**Scientist:** An arginine on a strand of our target, a cupin from Roseateles, faces a pair of aspartates on a nanobody binder.

The target is: MPDGPLRLLVNRYVIREGANLPWHLHPEQRYAYVESGSIRVEDERGNSQVYAPGQTLVEQRQVVHRGINLGQGEVSLLVFDYVPRGVHTNTVVRTSAP

The starting nanobody is: QVQLVESGGGLVQAGGSLRLSCAASGRTSSIVATGWFRQAPGKEREFVAVVDWDSDFTDYAHSVKGRFTISRDNAKNTVYLQMNSLKPEDTAVYYCAVDLRGSRSSGWTYWGQGTQVTVSS

Predicted structure:
């Protein structure tokens, strides 16, 4: 829960068949709604869950995770971020190291 | 590393059945999802079926729903694709692929070399 004045960012993300979202985290808690397709979300501790159309997911702040499009067609997510004013993104990609 | 070998392909008449196998070896305990894909000559590779090992979620391409069934045998580290009511349009090279827990790849981590399925009219 960020302090001070907030803004709501609303974005639609599309993940192509056979693709995934790389490992990343959100500085602020993210809320998402699955419009189509099914996505497997895995965190760095190995926990995972599959989300289907009509389901919502809440991604806790600062938790590193990835998303995998499991099925036919695109995964479409409607994504909501409550962020401090002046902030335009809520995703930090984790570059892997050996 | 994980190595994948497909088998069970061949020539079959329309309306017939085949069962494909995807045998995995190596670090198989890390596998979290297995998918089947196919590629006909002159076409892009397309999704056929998937099983998620953690949740047992499955999904199928619309063109194969009701005809194909994905299953697995954990003791043999093998995933199967049962293909019934085959049509000439199912003719393709069939590939299996796996995703591994914690993978940093931008897609499916390992792929097999493929097995040919030919359905005659």
């Amino acid at each position: 829960m960020p302090d001070g004045p907030l803004r709501l960012l609303v974005n639609r993300y599309v993940i192509r068949e056979g693709a995934n979202l790389p490992w990343h985290l959100h500085p602020e808690q993210r809320y998402a709604y699955v419009e189509s397709g099914s996505i497997r979300v895995e965190d760095e501790r190995g926990n995972s869950q599959v989300y289907a159309p009509g389901q919502t997911l809440v991604e806790q702040r600062q938790v590193v995770h990835r998303g995998i499009n499991l099925g036919q067609g695109e995964v479409s997510l409607l994504v909501f971020d409550y962020v401090p004013r002046g902030v335009h993104t809520n995703t930090v990609v984790r570059t892997s190291a050996p | 590393q994980v190595q994948l070998v497909e088998s069970g392909g061949g020539l079959v008449q329309a309306g017939g059945s085949l069962r494909l196998s995807c045998a995995a070896s190596g670090r198989t305990s890390s596998i979290v999802a297995t998918g089947w894909f196919r590629q006909a000559p002159g076409k892009e590779r397309e999704f056929v079926a998937v099983v998620d090992w953690d949740s047992d979620f499955t999904d199928y391409a619309h063109s194969v729903k009701g005809r194909f069934t994905i299953s697995r045998d954990n003791a043999k580290n093998t995933v199967y694709l049962q293909m019934n009511s085959l049509k000439p349009e199912d003719t393709a090279v069939y590939y299996c692929a796996v995703d591994l827990r914690g993978s940093r790849s931008s897609g499916w981590t390992y792929w097999g070399q493929g097995t040919q399925v030919t359905v005659s009219s």

**Colleague:** That is target Arg40, paired with binder Asp52 and Asp54. Structures and binding changes alike are computed predictions, not measurements. Numbering is sequential along each chain rather than by an antibody scheme.

**Scientist:** Good or bad for binding: swapping the binder's Asp99 to Tyr, in CDR3?

**Colleague:** Good, by prediction, and this mutant becomes the running best. A salt bridge to target Arg66 gives way to a hydrogen bond with Asn20 and packing against Asn20, Ile68 and Leu70. A ring with a hydroxyl plausibly suits that partly greasy, partly polar patch.

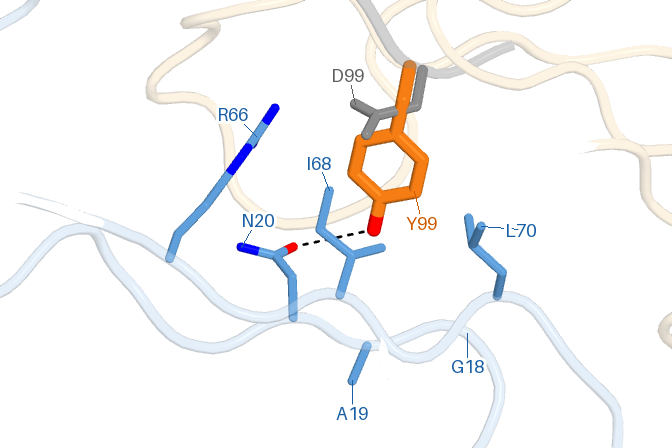
Asp99 to Tyr, with the old side chain gray, the new one orange, and target residues including Asn20, Arg66 and Ile68 blue. The close-ups each come from a single predicted structure, whose polar contacts are dashed; only those that persist from model to model count as bonds in the text.

**Scientist:** If CDR2 carried Asp52 to Glu and Phe57 to Val, would binding get stronger?

**Colleague:** No, it is predicted to weaken sharply, with no reliable pose. Asp52 pairs with target Arg40, and Phe57 covers target Ser38, Val50 and Leu70. Either the longer acid or the missing ring could be responsible.

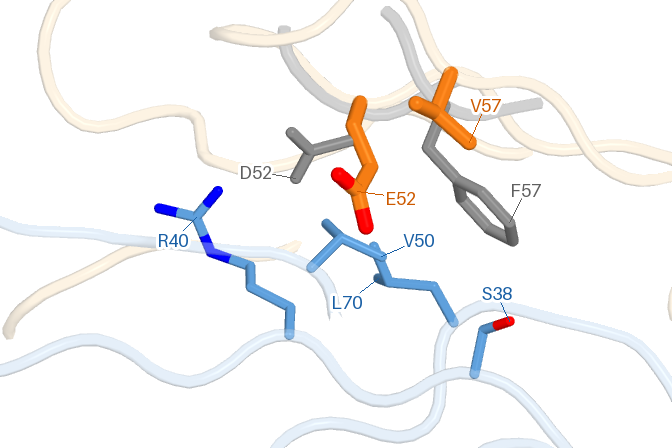
Asp52 to Glu and Phe57 to Val, overlaid on the earlier pose by target Arg40 and Leu70.

**Scientist:** Is Arg104 to Lys, in CDR3, favourable or unfavourable?

**Colleague:** Neither; it looks neutral in the model. Arginine bridges to target Glu44 and lies against Trp23 and the target's tail, while lysine only grazes Trp23. A new hydrogen bond from binder Ser103 to target Arg66 may compensate.

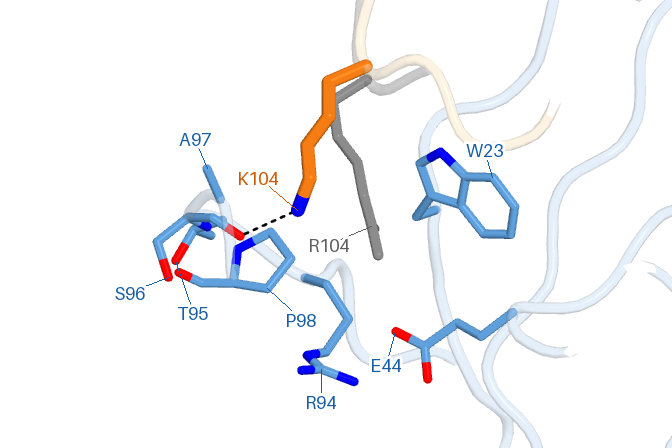
Arg104 to Lys near target Trp23, Glu44 and Ser96.

**Scientist:** Could Val32 to Ile, in CDR1, weaken the interaction?

**Colleague:** Unlikely; predicted binding stays similar, and the running best keeps valine. Both side chains rest against target Arg40, so the extra carbon seems to add nothing.

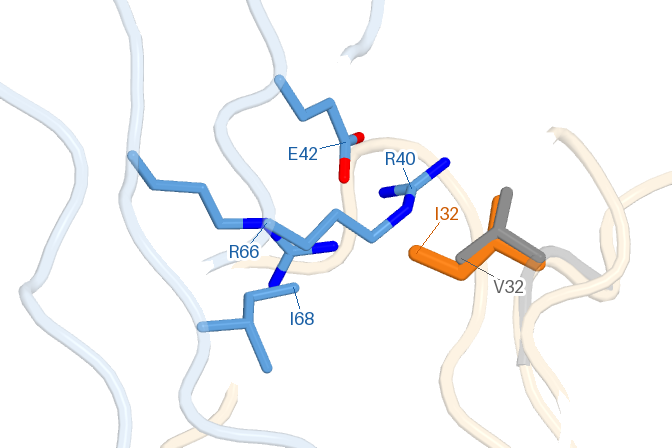
Val32 to Ile near target Arg40 and Glu42.

**Scientist:** Good or bad: Asp59 to Glu in CDR2, with Gly102 to Leu in CDR3?

**Colleague:** Good, the model says, so both join Tyr99 in the running best. Glu59 keeps the contacts with target Gly71 and Gln72 and adds a hydrogen bond to Ser38. Leu102 trades a backbone bond to target Glu42 for packing against Trp23 and Glu44. Longer reach may help at either position; neither swap can take sole credit.

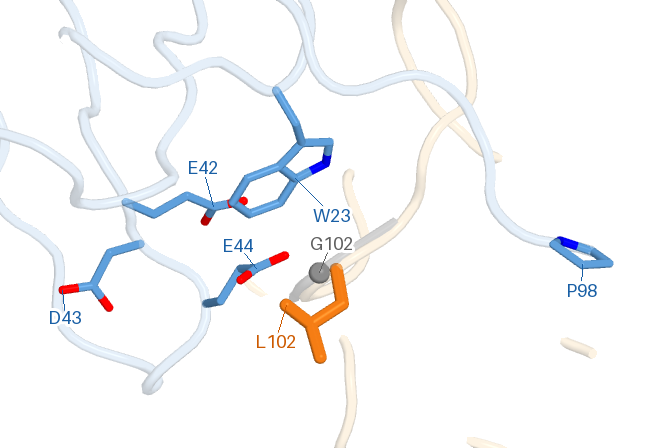
Gly102 to Leu near target Trp23, Glu42 and Glu44.

**Scientist:** Would Tyr99 to Lys strengthen binding?

**Colleague:** No, predicted binding falls steeply, and no dependable pose emerges. Lysine removes the ring lying against target Asn20 and Ile68, and its charge may be unwelcome near Arg66.

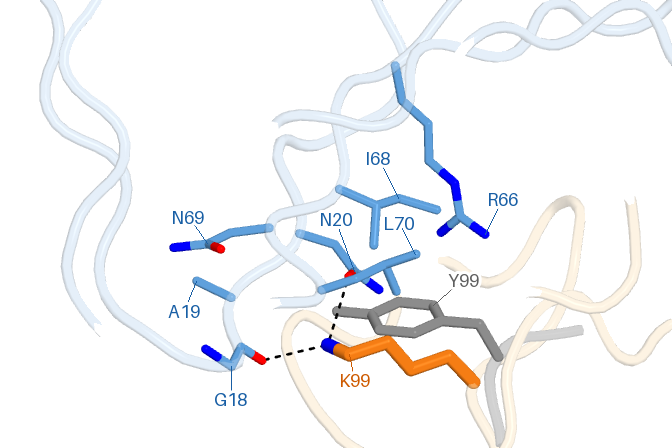
Tyr99 to Lys near target Asn20, Arg66 and Ile68.

**Scientist:** Is Leu102 to Val with Arg104 to Phe favourable or unfavourable?

**Colleague:** Strongly unfavourable, as modelled. Valine leaves target Trp23 and Glu44 and merely brushes Arg66. Phenylalanine stays by target Thr95 and Ser96 but lacks arginine's hydrogen bond. CDR2 also loses contacts, suggesting the disturbance spreads.

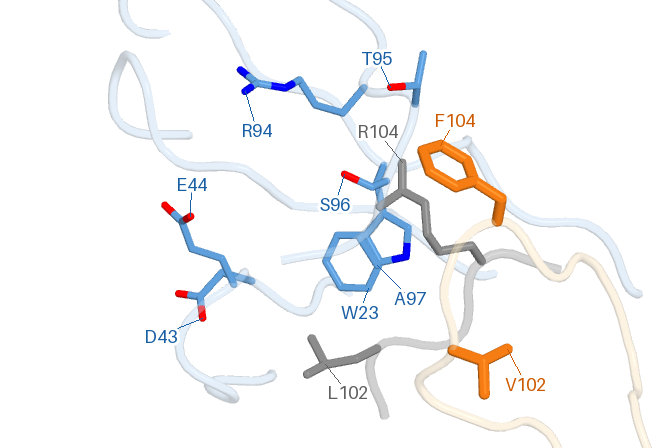
Leu102 to Val and Arg104 to Phe near target Trp23, Thr95 and Ser96.

**Scientist:** Could Val32 to Ile weaken the present running best?

**Colleague:** Yes, here it is predicted to. It still meets target Arg40, but CDR2 loses contacts with target Ser48, Val50 and Leu70. Apparently a swap's effect depends on its background.

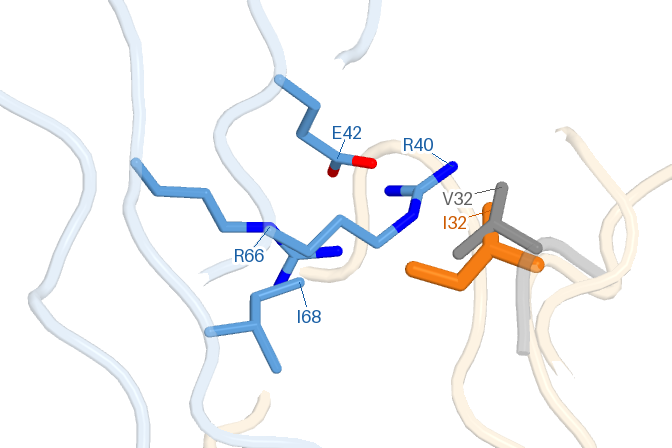
Val32 to Ile near target Arg40 and Ile68.

**Scientist:** Good or bad: Tyr99 to Ile with Arg104 to Gly?

**Colleague:** Bad, by prediction. Isoleucine keeps target Ile68 but loses Asn20, having no hydroxyl to offer. Glycine gives up target Thr95 and Ser96 and just skims Ala97. Either loss could matter.

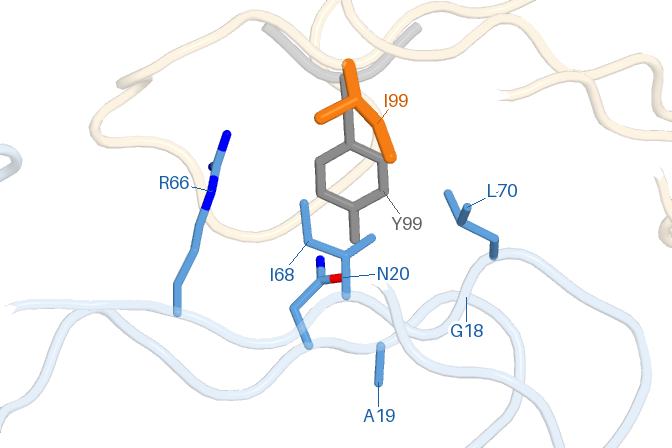
Tyr99 to Ile near target Asn20 and Ile68.

**Scientist:** If CDR3 carried Leu100 to Tyr, would binding get stronger?

**Colleague:** No, it is expected to weaken. Both residues bond to target Arg66 through their backbone, so the local contacts don't explain it. Elsewhere, binder Glu59 loses target Ser38, and binder Trp108 loses target Gly18.

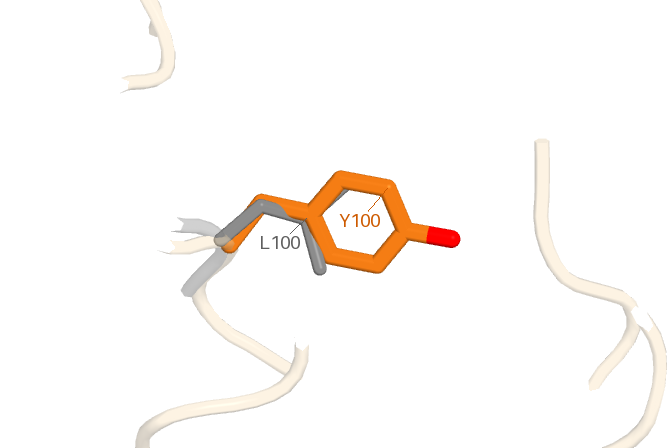
Leu100 to Tyr, with no target residue close enough to draw.

**Scientist:** Is Leu102 to Pro with Ser105 to Thr favourable or unfavourable?

**Colleague:** Very unfavourable in the prediction. Proline abandons target Trp23 and Glu44 for a faint touch on Ala97, and threonine loses serine's marginal contact with Asn20. Proline's rigid backbone may distort the loop, though the swaps can't be separated.

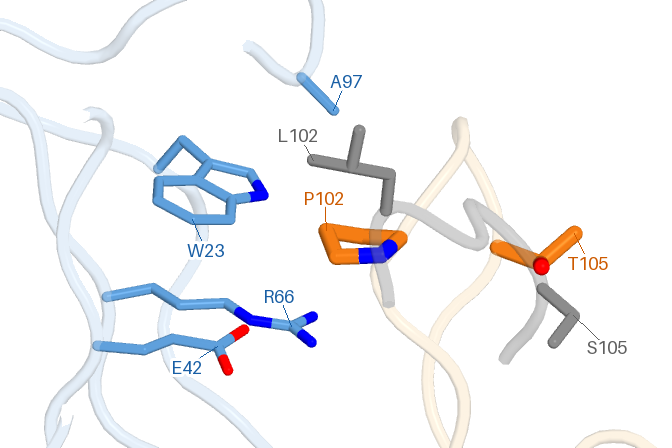
Leu102 to Pro and Ser105 to Thr near target Trp23 and Ala97, with the old binder overlaid on the new pose.

**Scientist:** Could Glu59 to Val with Tyr99 to Gly weaken the interaction?

**Colleague:** Yes, greatly, according to the model, which cannot place this mutant reliably. Valine's side chain can't replace glutamate's hydrogen bond to target Ser38, and glycine has nothing to cover Asn20 and Ile68 with.

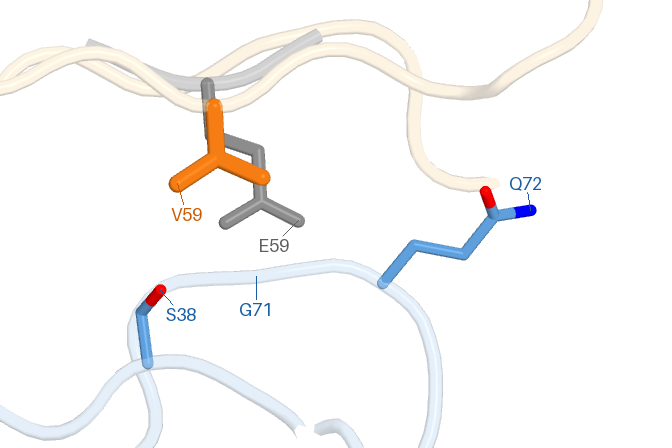
Glu59 to Val near target Ser38, Gly71 and Gln72.

**Scientist:** Good or bad: Glu59 to Tyr with Ser103 to Gly?

**Colleague:** Very bad, as computed, and the pose is uncertain. Glu59 hydrogen-bonds to target Ser38 and Gln72, and Ser103 to target Trp23 and Arg66. The ring may fit poorly, or glycine may loosen CDR3.

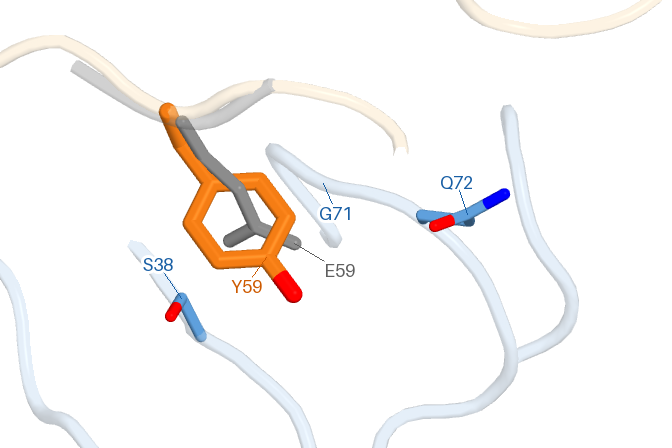
Glu59 to Tyr, overlaid on the earlier pose by target Ser38 and Gln72.

**Scientist:** Would Val32 to Trp with Ser103 to Ile strengthen binding?

**Colleague:** No, predicted binding is far weaker, and the binder shifts. Position 32 moves from target Arg40 to Pro27, Pro84, Val87 and Asn90, and position 103 from Trp23 and Arg66 to Arg61 and Gln62. Binder Asp54 loses its salt bridge. The added bulk probably doesn't fit the original arrangement.

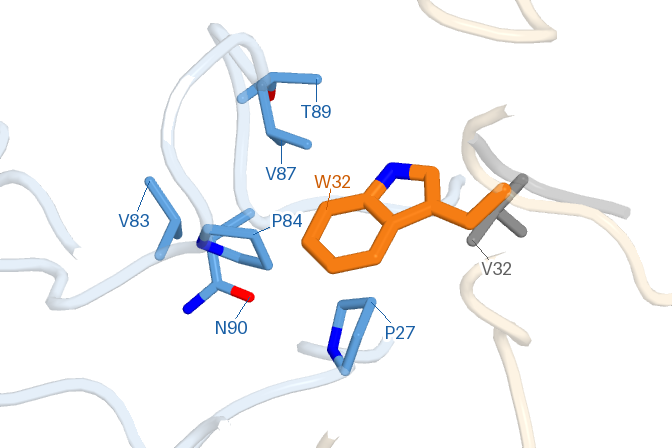
Val32 to Trp near target Pro27, Pro84 and Val87, with the old binder overlaid on the new pose.

**Scientist:** Is Ser103 to Tyr with Arg104 to Val favourable or unfavourable?

**Colleague:** Unfavourable, as modelled. Tyrosine leans on target Trp23 but loses serine's hydrogen bonds, while valine lets go of target Thr95 and Ser96. The new packing seems not to repay those losses.

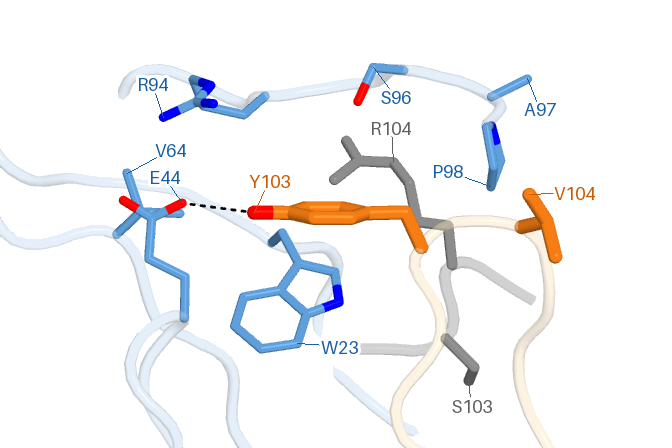
Ser103 to Tyr and Arg104 to Val near target Trp23 and Ser96.

**Scientist:** Could the binder's Val50 to Ile with Phe57 to Ile, both in CDR2, weaken the interaction?

**Colleague:** Yes, a large drop is predicted, without a trustworthy pose. Both original residues press against target Leu70, and Phe57 also covers target Ser38 and Val50. The replacements remain hydrophobic, so shape probably matters here.

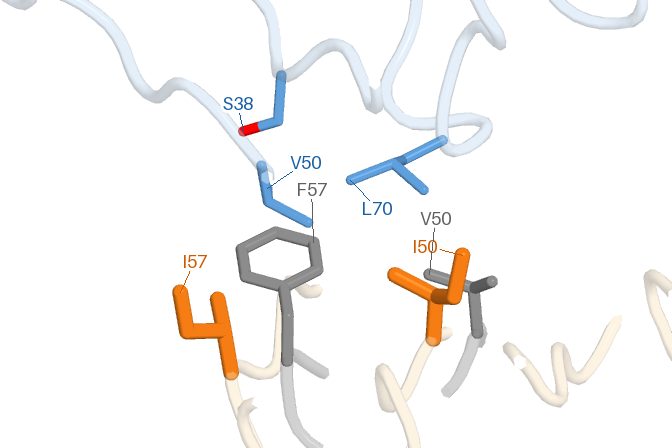
Binder Val50 to Ile and Phe57 to Ile near target Ser38, Val50 and Leu70.

**Scientist:** Good or bad: Tyr99 to Thr?

**Colleague:** Very bad, by prediction. Threonine loses target Asn20 and Ile68 and hardly reaches Leu70. A hydroxyl seems insufficient without the ring's length and surface.

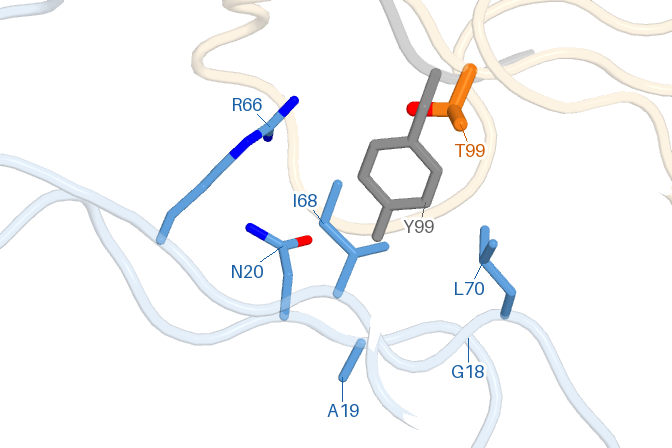
Tyr99 to Thr near target Asn20, Ile68 and Leu70.

**Scientist:** With Tyr99 to Val and Ser103 to Ile, would binding get stronger?

**Colleague:** No, it is expected to weaken greatly. Valine retains target Ile68 but not Asn20. Isoleucine keeps the backbone bond to target Arg66 but loses the side-chain bond there and the link to Trp23. Either missing hydroxyl could contribute.

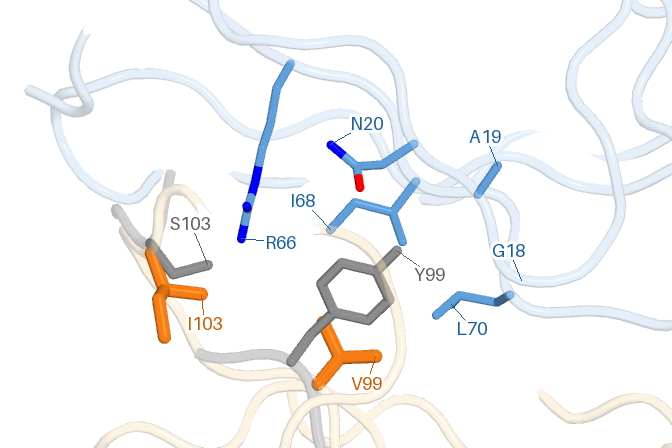
Tyr99 to Val and Ser103 to Ile near target Asn20, Arg66 and Ile68.

**Scientist:** Which design is best overall?

**Colleague:** The one carrying Asp59 to Glu, Asp99 to Tyr and Gly102 to Leu. It is predicted to bind far better than the start, with moderate confidence in its interface.

Its sequence is: QVQLVESGGGLVQAGGSLRLSCAASGRTSSIVATGWFRQAPGKEREFVAVVDWDSDFTEYAHSVKGRFTISRDNAKNTVYLQMNSLKPEDTAVYYCAVYLRLSRSSGWTYWGQGTQVTVSS

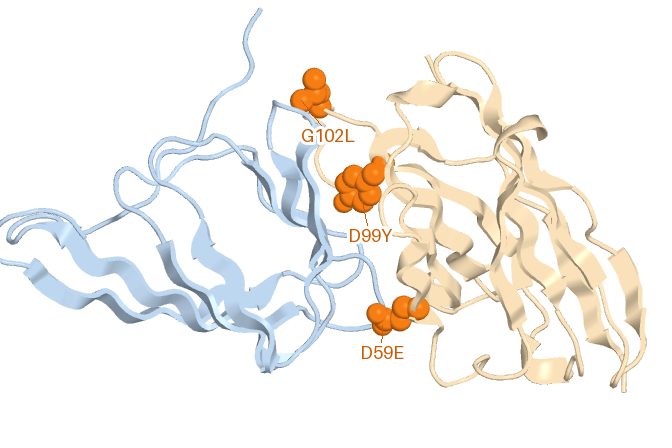
The final complex, with the target pale blue, the binder pale orange and the changed side chains as orange spheres.

**Scientist:** What does this target want from a binder?

**Colleague:** The predictions most clearly favour tyrosine at 99, spanning target Asn20 and Ile68. They also favour, as a pair, glutamate at 59 reaching target Ser38 and leucine at 102 against target Trp23.

They support keeping Asp52 and Asp54 at target Arg40, binder Val50 and Phe57 over target Leu70, and a small, polar Ser103 by target Arg66, though that rests on contacts and combined swaps. Position 104 tolerates lysine in an earlier background, but every mutant removing its charge, always alongside another swap, fares worse. Avoid extra bulk at 32 or 100, a short or charged residue at 99, and probably valine or proline at 102.